# Fitting a minibinder to a Clostridium ferritin-like protein

The binder covered a mostly helical surface on a ferritin-like domain-containing protein from Clostridium, where methionines, isoleucines and a phenylalanine lay among charged and polar side chains.

Target sequence: MKNRNINDLNTLLKGEYMAIDKYDHYIKGIVNEQVKGELQNIQKMHKKQAENISTKIQQLGGNPLNGSGITGFISDIASNIRNEKDAQSILKGAIEGEKMGLDATTQILNNITDEDSKNLINGIINENRNALSALGSITNNSNNIQ

The 73-residue starting binder: MSKVIKEFEAFLEELMANDELSLEEKQKRFKRVARETARRVKAIKDPKERRRATFRYLVNRLDFEEFVNERAQ

Modelled complex:
Amino acid sequence: MKNRNINDLNTLLKGEYMAIDKYDHYIKGIVNEQVKGELQNIQKMHKKQAENISTKIQQLGGNPLNGSGITGFISDIASNIRNEKDAQSILKGAIEGEKMGLDATTQILNNITDEDSKNLINGIINENRNALSALGSITNNSNNIQ
Amino acid sequence: MSKVIKEFEAFLEELMANDELSLEEKQKRFKRVARETARRVKAIKDPKERRRATFRYLVNRLDFEEFVNERAQ
């Protein structure tokens, strides 16, 4: 039971590190400063979430996954992604990534039995919903290429 | 849970546990199956099912990369 919660939290942590890596890729490629700033804010959110998940895993007696092996992983997979340098393409990719993270986090929540872990994950879900809303708003206001 | 991801996860479990294959051969087989799995996952029609399968696909790719890194040193 405790080991299953630790495994599920480490799966969530993998998702956070992959998100951080993907946002790093987007941030390096974008020239629109308003969109860049929002992407940086959302990446910062995921970094804090990863820290909180790591702490929870340690509190449960587990070993949190080290993020060092994940750097560049998404960039390597993205070799199939064409030049995603324009703001609209990056925002669409970010929205899809956040939807994927929400779906995965909700699935993991359904299996969690530890009450403190449930509270953490519900907070993450709320933060991710806010991030998705912010991406939607900036997407609607953005001009192509700007 | 989609059938393609259950197959991929079972494949990976068996591949990593195989005592008869070299690391190089495991990487070769993984690359082939992962490419096919990616194609099948992208073809899933239901967006929610596709997103869940995509996430699990990525986790399994990451797990295999860690498996290789631990043994290539």

The binder met this surface with its third helix, which held every edited position unless noted otherwise. All structures and outcomes were computed rather than measured, so any effect on binding is a prediction that may be mistaken. Each variant was built on and compared with the parent, the best design up to that point.

## The hydrophobic middle and its rim

The first variant was p.Phe55Glu + p.Glu65Leu. Binder Phe55 had rested against target Thr11, Met18, Met100 and Ala104, and Glu65 against target Phe73. It scored far below the parent, with no reliable placement on the target. Burying a charge among methionines was a plausible cause, though the edits were not separated.

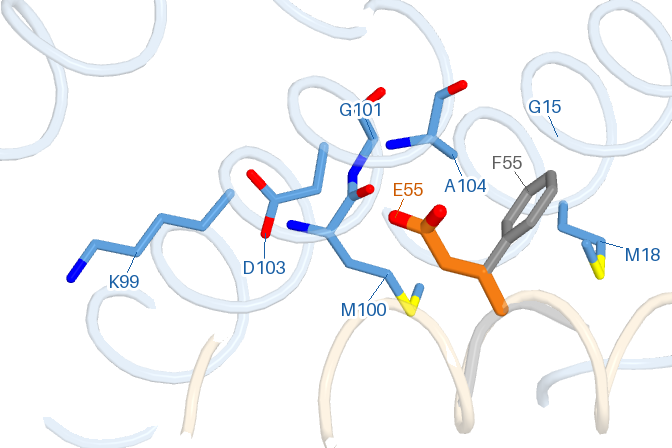
The p.Phe55Glu edit overlaid on the parent's pose near target Met18, Met100 and Ala104, with the old side chain gray, the new one orange and target residues blue. These views use one predicted model apiece and draw its polar contacts as dashes; the text goes by what most predictions agree on, which may be fewer bonds.

In p.Phe55Ser + p.Leu62Ile, the same ring was replaced along with a leucine that touched target Lys14, Ile70 and Phe73. This pair also ranked far lower, and its position was uncertain. Serine probably left much of the ring's space empty.

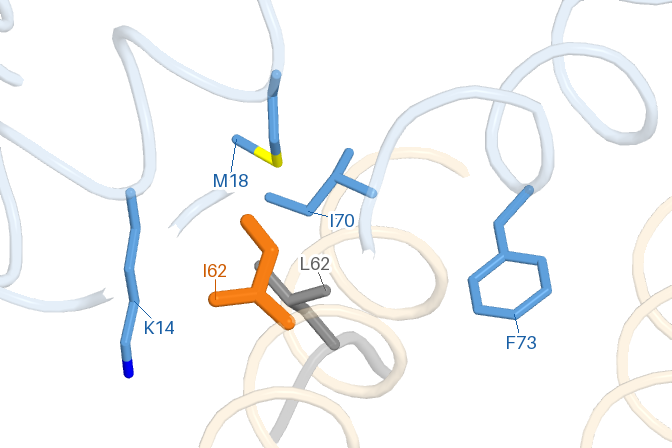
The p.Leu62Ile edit beside target Lys14, Met18, Ile70 and Phe73.

The single edit p.Arg52Ile changed a residue lying against target Gln107. The variant scored far above the parent and took its place. Ile52 kept that contact and added target Asp103, perhaps because a compact, nonpolar side chain fitted their carbon atoms better than a flexible arginine.

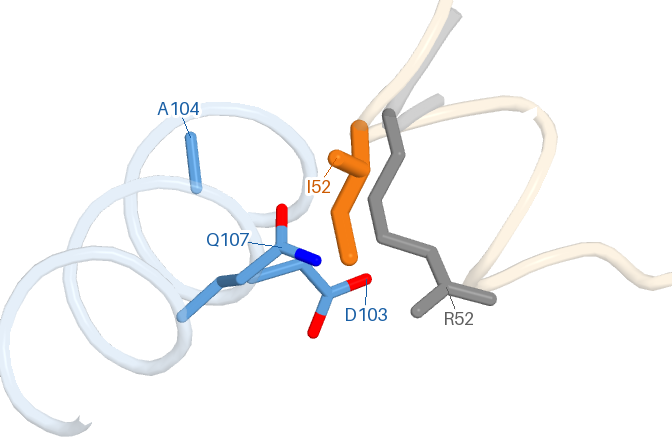
The p.Arg52Ile edit near target Asp103, Ala104 and Gln107.

## Around target Asp103 and Phe73

Binder Arg51 formed salt bridges with target Glu96 and Asp103 and leaned on Lys99 and Met100. The variant p.Arg51Gln + p.Leu62Val replaced it along with the leucine beside target Phe73, and ranked far lower. No dependable complex emerged. Either the lost charge or valine's shorter reach could have been responsible.

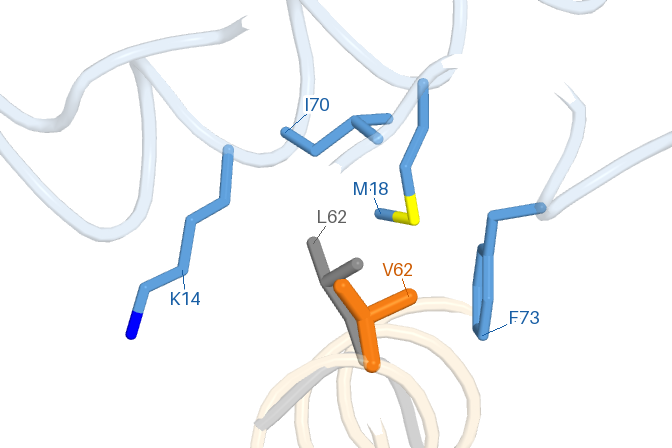
The p.Leu62Val edit overlaid on the parent's pose near target Lys14, Ile70 and Phe73.

Next, p.Lys48Glu + p.Leu62Met altered that leucine again, plus a lysine touching target Asp103. It scored below the parent. Met62 kept leucine's partners and added target Met18, but Glu48 brought a negative charge close to Asp103, making repulsion the likelier explanation.

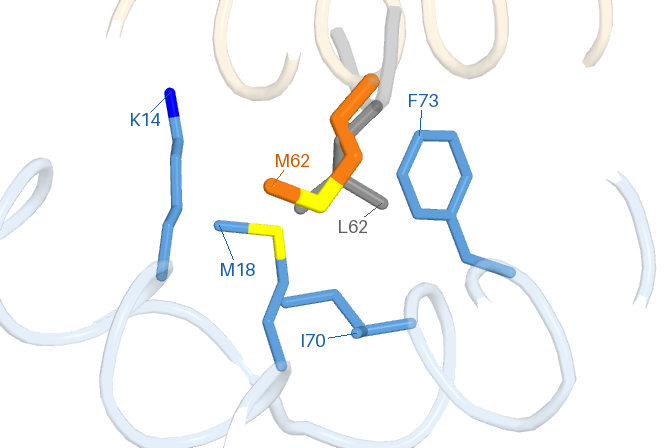
The p.Leu62Met edit among target Lys14, Met18, Ile70 and Phe73.

The variant p.Lys48Phe + p.Arg51Ile + p.Arg61Tyr replaced both positive residues near target Asp103 and an arginine lying against target Phe73 and Ile77. It ranked far lower and could not be placed with confidence. Leaving the target's acids without partners may have outweighed any added hydrophobic surface.

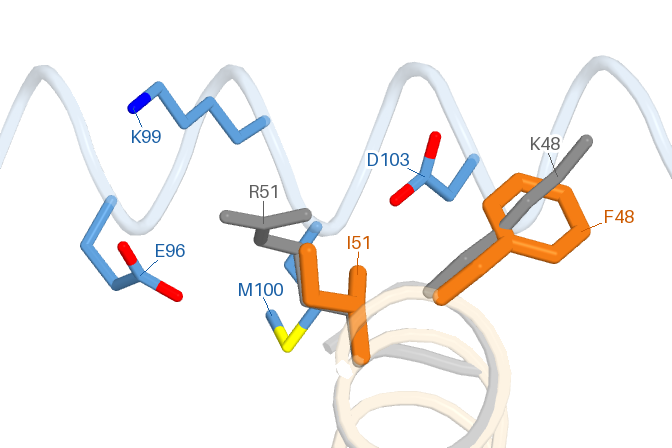
The p.Arg51Ile and p.Lys48Phe edits overlaid on the parent's pose near target Glu96, Lys99, Met100 and Asp103.

## Target Met18 and its surroundings

Binder Leu58 touched target Met18, Ile77 and Met100. Shortening it with p.Leu58Val gave a variant that scored below the parent. Val58 reached only Met18 and Phe73, while binder Arg61 lost target Ile77 and binder Leu62 lost target Lys14. The short, branched side chain apparently disturbed its neighbours' fit as well as its own.

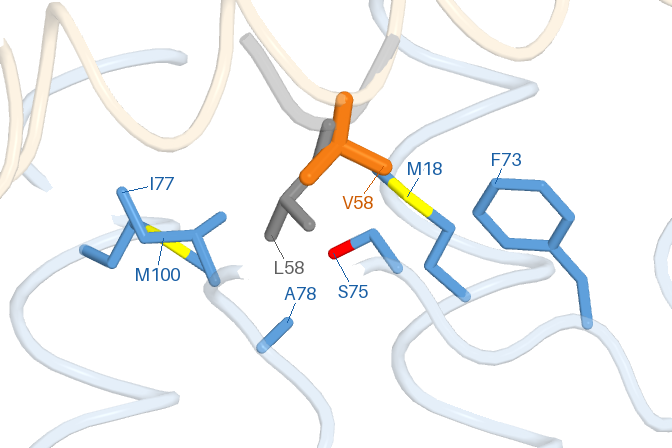
The p.Leu58Val edit near target Met18, Phe73, Ile77 and Met100.

The edit p.Asn69Lys changed a binder residue with no persistent partner. The variant ranked about level with the parent and was not kept. The lysine formed a hydrogen bond to the backbone of target Gly69, but such a bond at the edge may gain little over bonding to water.

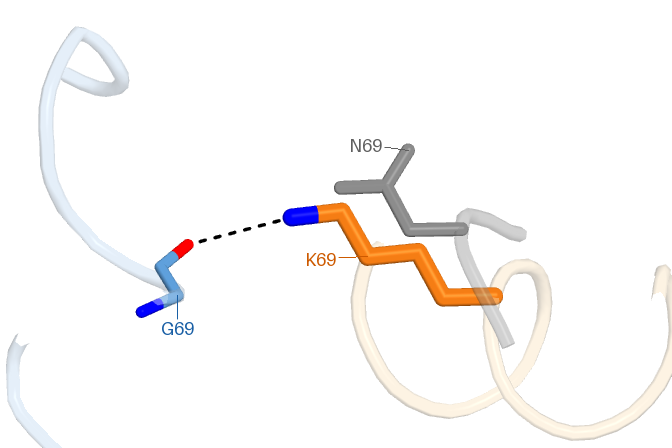
The p.Asn69Lys edit beside target Gly69.

With p.Phe55Val, only the ring was changed, which in this parent touched target Thr11, Gly15, Met18, Met100 and Ala104. The variant scored far below the parent. Valine retained just Met100 and Ala104; elsewhere, binder Val59 gained target Lys14 and binder Arg61 lost target Ile77. Valine seemed too small for a hollow formed partly by glycine and alanine.

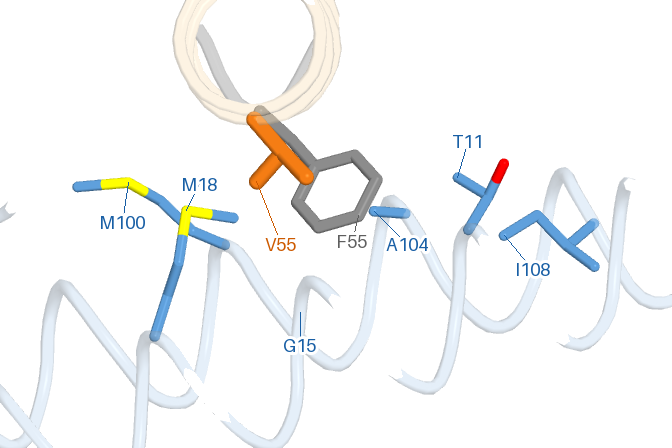
The p.Phe55Val edit among target Thr11, Gly15, Met18, Met100 and Ala104.

The variant p.Arg51Glu + p.Phe55Tyr + p.Arg56Glu reversed the salt-bridging arginine's charge, added a hydroxyl to the ring, and replaced an arginine that grazed target Thr11. It ranked far lower. The binder adopted a different pose, with Glu51 just brushing target Lys22, Tyr55 against target Met18, and Glu56 lacking a stable partner. Charge repulsion or a poorly accommodated hydroxyl might have displaced it.

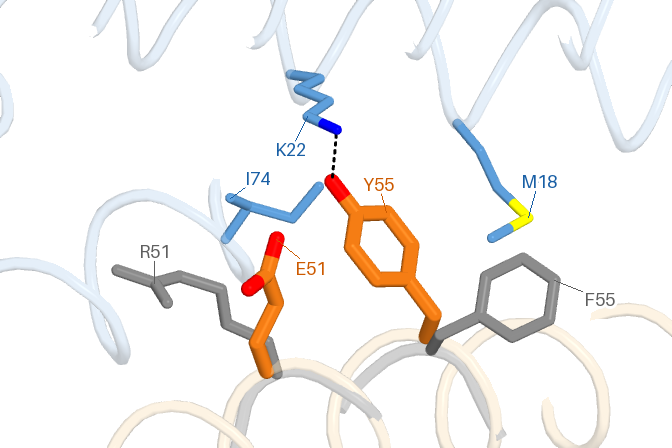
The p.Phe55Tyr and p.Arg51Glu edits near target Met18, Lys22 and Ile74, with the old binder overlaid on the new pose.

The edit p.Phe55Leu put a sizeable aliphatic side chain where the ring had met target Met100 and its neighbours. This variant scored far below the parent, without a trustworthy binding position. Hydrophobicity alone appeared insufficient, suggesting that phenylalanine's size and flat shape mattered.

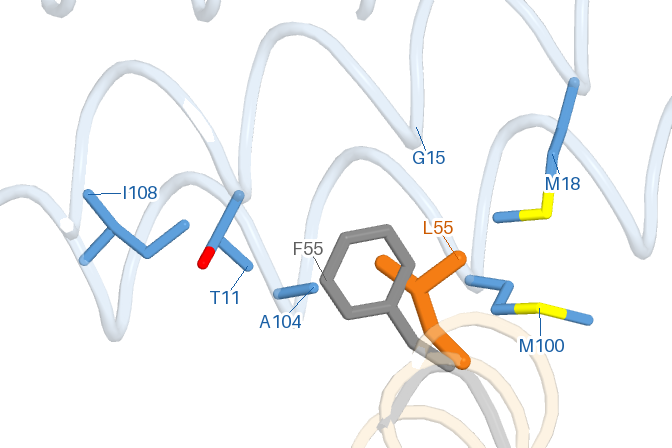
The p.Phe55Leu edit near target Thr11, Gly15, Met18, Met100 and Ala104.

## The flank around target Phe73 and Ile77

In p.Leu58Glu + p.Arg61Gln + p.Asp63Gly, the outgoing leucine had touched target Met18, Ile77 and Met100, the arginine Phe73 and Ile77, and the aspartate had formed a salt bridge with Lys14. The variant ranked about the same, so the parent stayed. Glu58 formed a salt bridge with target Lys22 and a hydrogen bond with Ser75, while Gln61 hydrogen-bonded to target Asp76 and nearby backbone. Binder Ala38, Val41 and Lys42 also reached target Ile77. These gains may have offset the lost Lys14 bridge and binder Phe55's separation from target Met18.

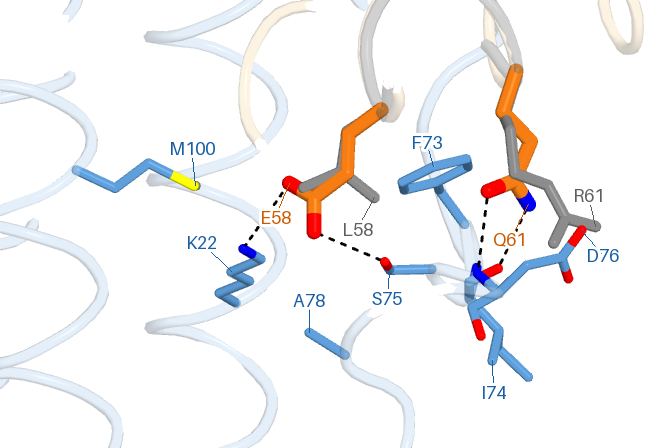
The p.Leu58Glu and p.Arg61Gln edits near target Lys22, Phe73, Ser75 and Asp76.

The variant p.Ile52Val + p.Asp63Gln + p.Glu65Trp changed residues touching target Asp103 and Gln107, Lys14, and Phe73, respectively. It scored on a par with the parent and was set aside. Trp65 spread across target Gly72, Phe73 and Asp76, but Val52 lost Gln107, Gln63 only skimmed Lys14, and binder Phe55 lost target Met18. Gains and losses plausibly cancelled.

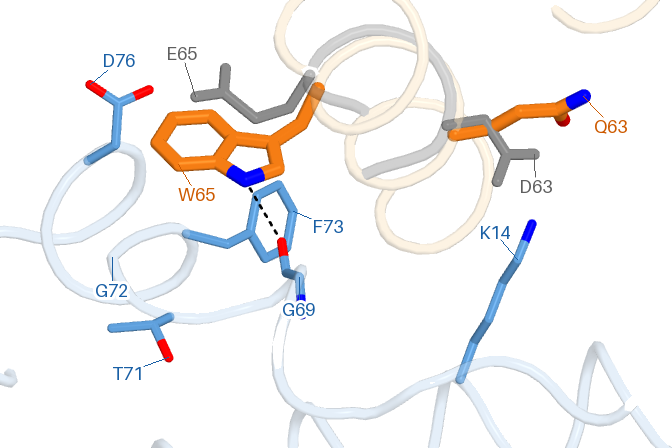
The p.Glu65Trp and p.Asp63Gln edits near target Lys14, Gly72, Phe73 and Asp76.

Then p.Arg61Gln + p.Glu66Ile replaced the arginine over target Phe73 and Ile77 and a glutamate with no lasting contact. The pair ranked higher and became the parent. Ile66 settled against target Leu65, Ile70 and Phe73, Gln61 kept Ile77, and binder Asn69 reached Phe73. Covering this hydrophobic patch probably helped, although neither edit was tested alone. Meanwhile, binder Phe55 lost target Met18, and binder Glu65 came near the similarly charged target Asp76.

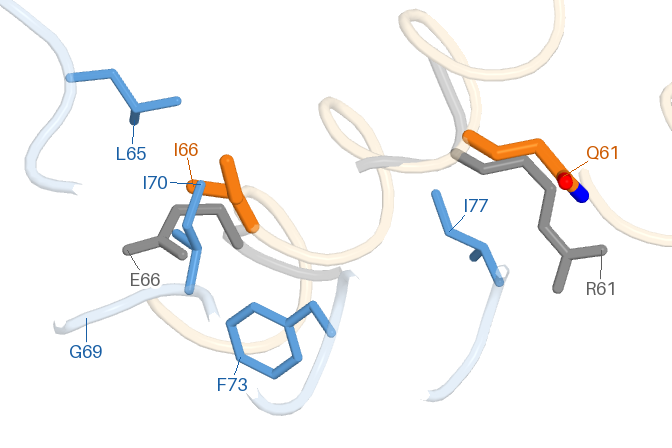
The p.Glu66Ile and p.Arg61Gln edits near target Leu65, Ile70, Phe73 and Ile77.

## The edges of the interface and beyond

The variant p.Gln27Lys + p.Arg56His + p.Glu65Ala changed a second-helix glutamine without steady target contact, an arginine grazing target Thr11 and Ile108, and the glutamate near target Phe73 and Asp76. It scored above the parent, and all three edits were carried forward. His56 hydrogen-bonded to target Gln107 and lay against Ile108, while Ala65 kept Phe73 without the charge near Asp76. Either change could have helped. Lys27 found no regular partner, and binder Ile66 lost target Leu65.

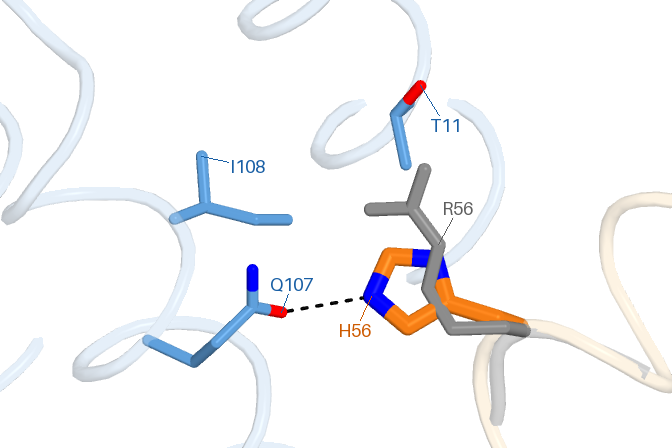
The p.Arg56His edit near target Thr11, Gln107 and Ile108.

In the first helix, p.Val4Pro replaced a valine with no sustained target contact. The ranking was essentially unchanged, and the edit was dropped. Proline also stayed clear of the target, and was perhaps tolerated because it lay near the helix's start.

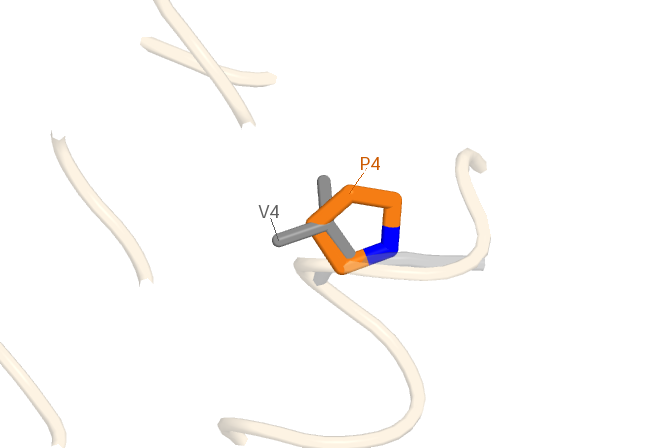
The p.Val4Pro edit, with no target residue close enough to be drawn.

The variant p.Lys48Asp + p.Arg51Tyr replaced the lysine touching target Asp103 and the arginine forming a salt bridge with it. It ranked lower than the parent. Tyr51 hydrogen-bonded to target Glu96 and touched Lys99, Met100 and Asp103, but the bridge was gone and Asp48 put a like charge beside Asp103, both probable costs. Binder His56 also lost target Ile108, and binder Ile66 lost target Phe73.

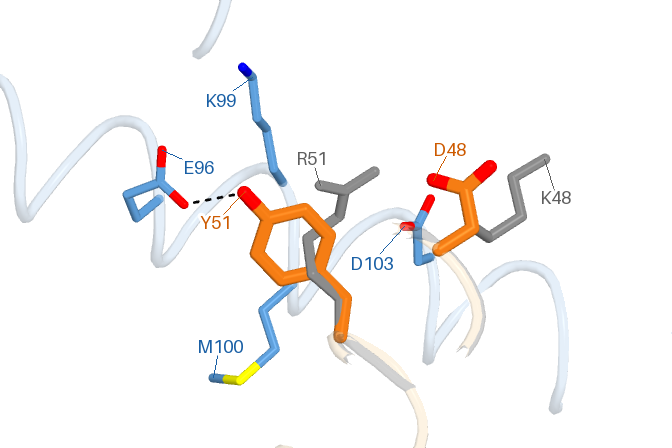
The p.Arg51Tyr and p.Lys48Asp edits near target Glu96, Lys99, Met100 and Asp103.

## The whole interface

The best design carried p.Gln27Lys + p.Arg52Ile + p.Arg56His + p.Arg61Gln + p.Glu65Ala + p.Glu66Ile. It scored far above the starting binder, with a confidently predicted interface.

Final sequence: MSKVIKEFEAFLEELMANDELSLEEKKKRFKRVARETARRVKAIKDPKERRIATFHYLVNQLDFAIFVNERAQ

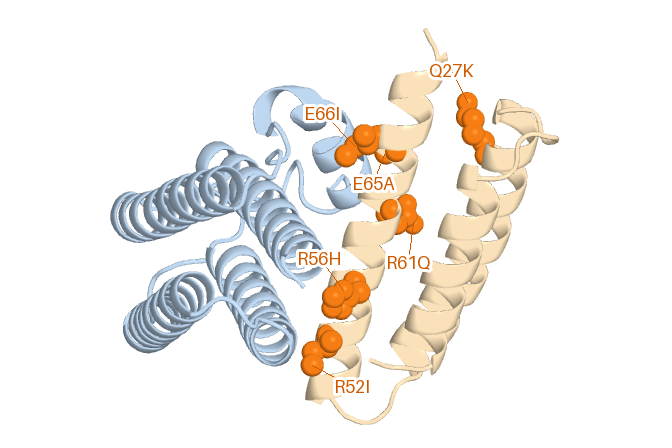
The whole final complex, with the target pale blue, the binder pale orange, and side chains that differ from the start as orange spheres.

The predictions favored phenylalanine at binder position 55, against target Thr11, Gly15, Met100 and Ala104, flanked by Leu58 and Leu62. Valine and leucine each failed to stand in for the ring, and valine was a poorer fit at 58. The evidence for Leu62 came only from combined edits.

Near target Asp103, the predictions favored positive Lys48 and Arg51, again judged from combined edits. Beside them, isoleucine at 52 gave the only gain traced to a single edit. At the margins, they favored hydrophobic Ile66 over target Ile70 and Phe73, His56 by target Gln107, and uncharged Gln61 and Ala65, each gained as part of a group. They argued chiefly against replacing Phe55, shortening Leu58, or placing an acid beside target Asp103.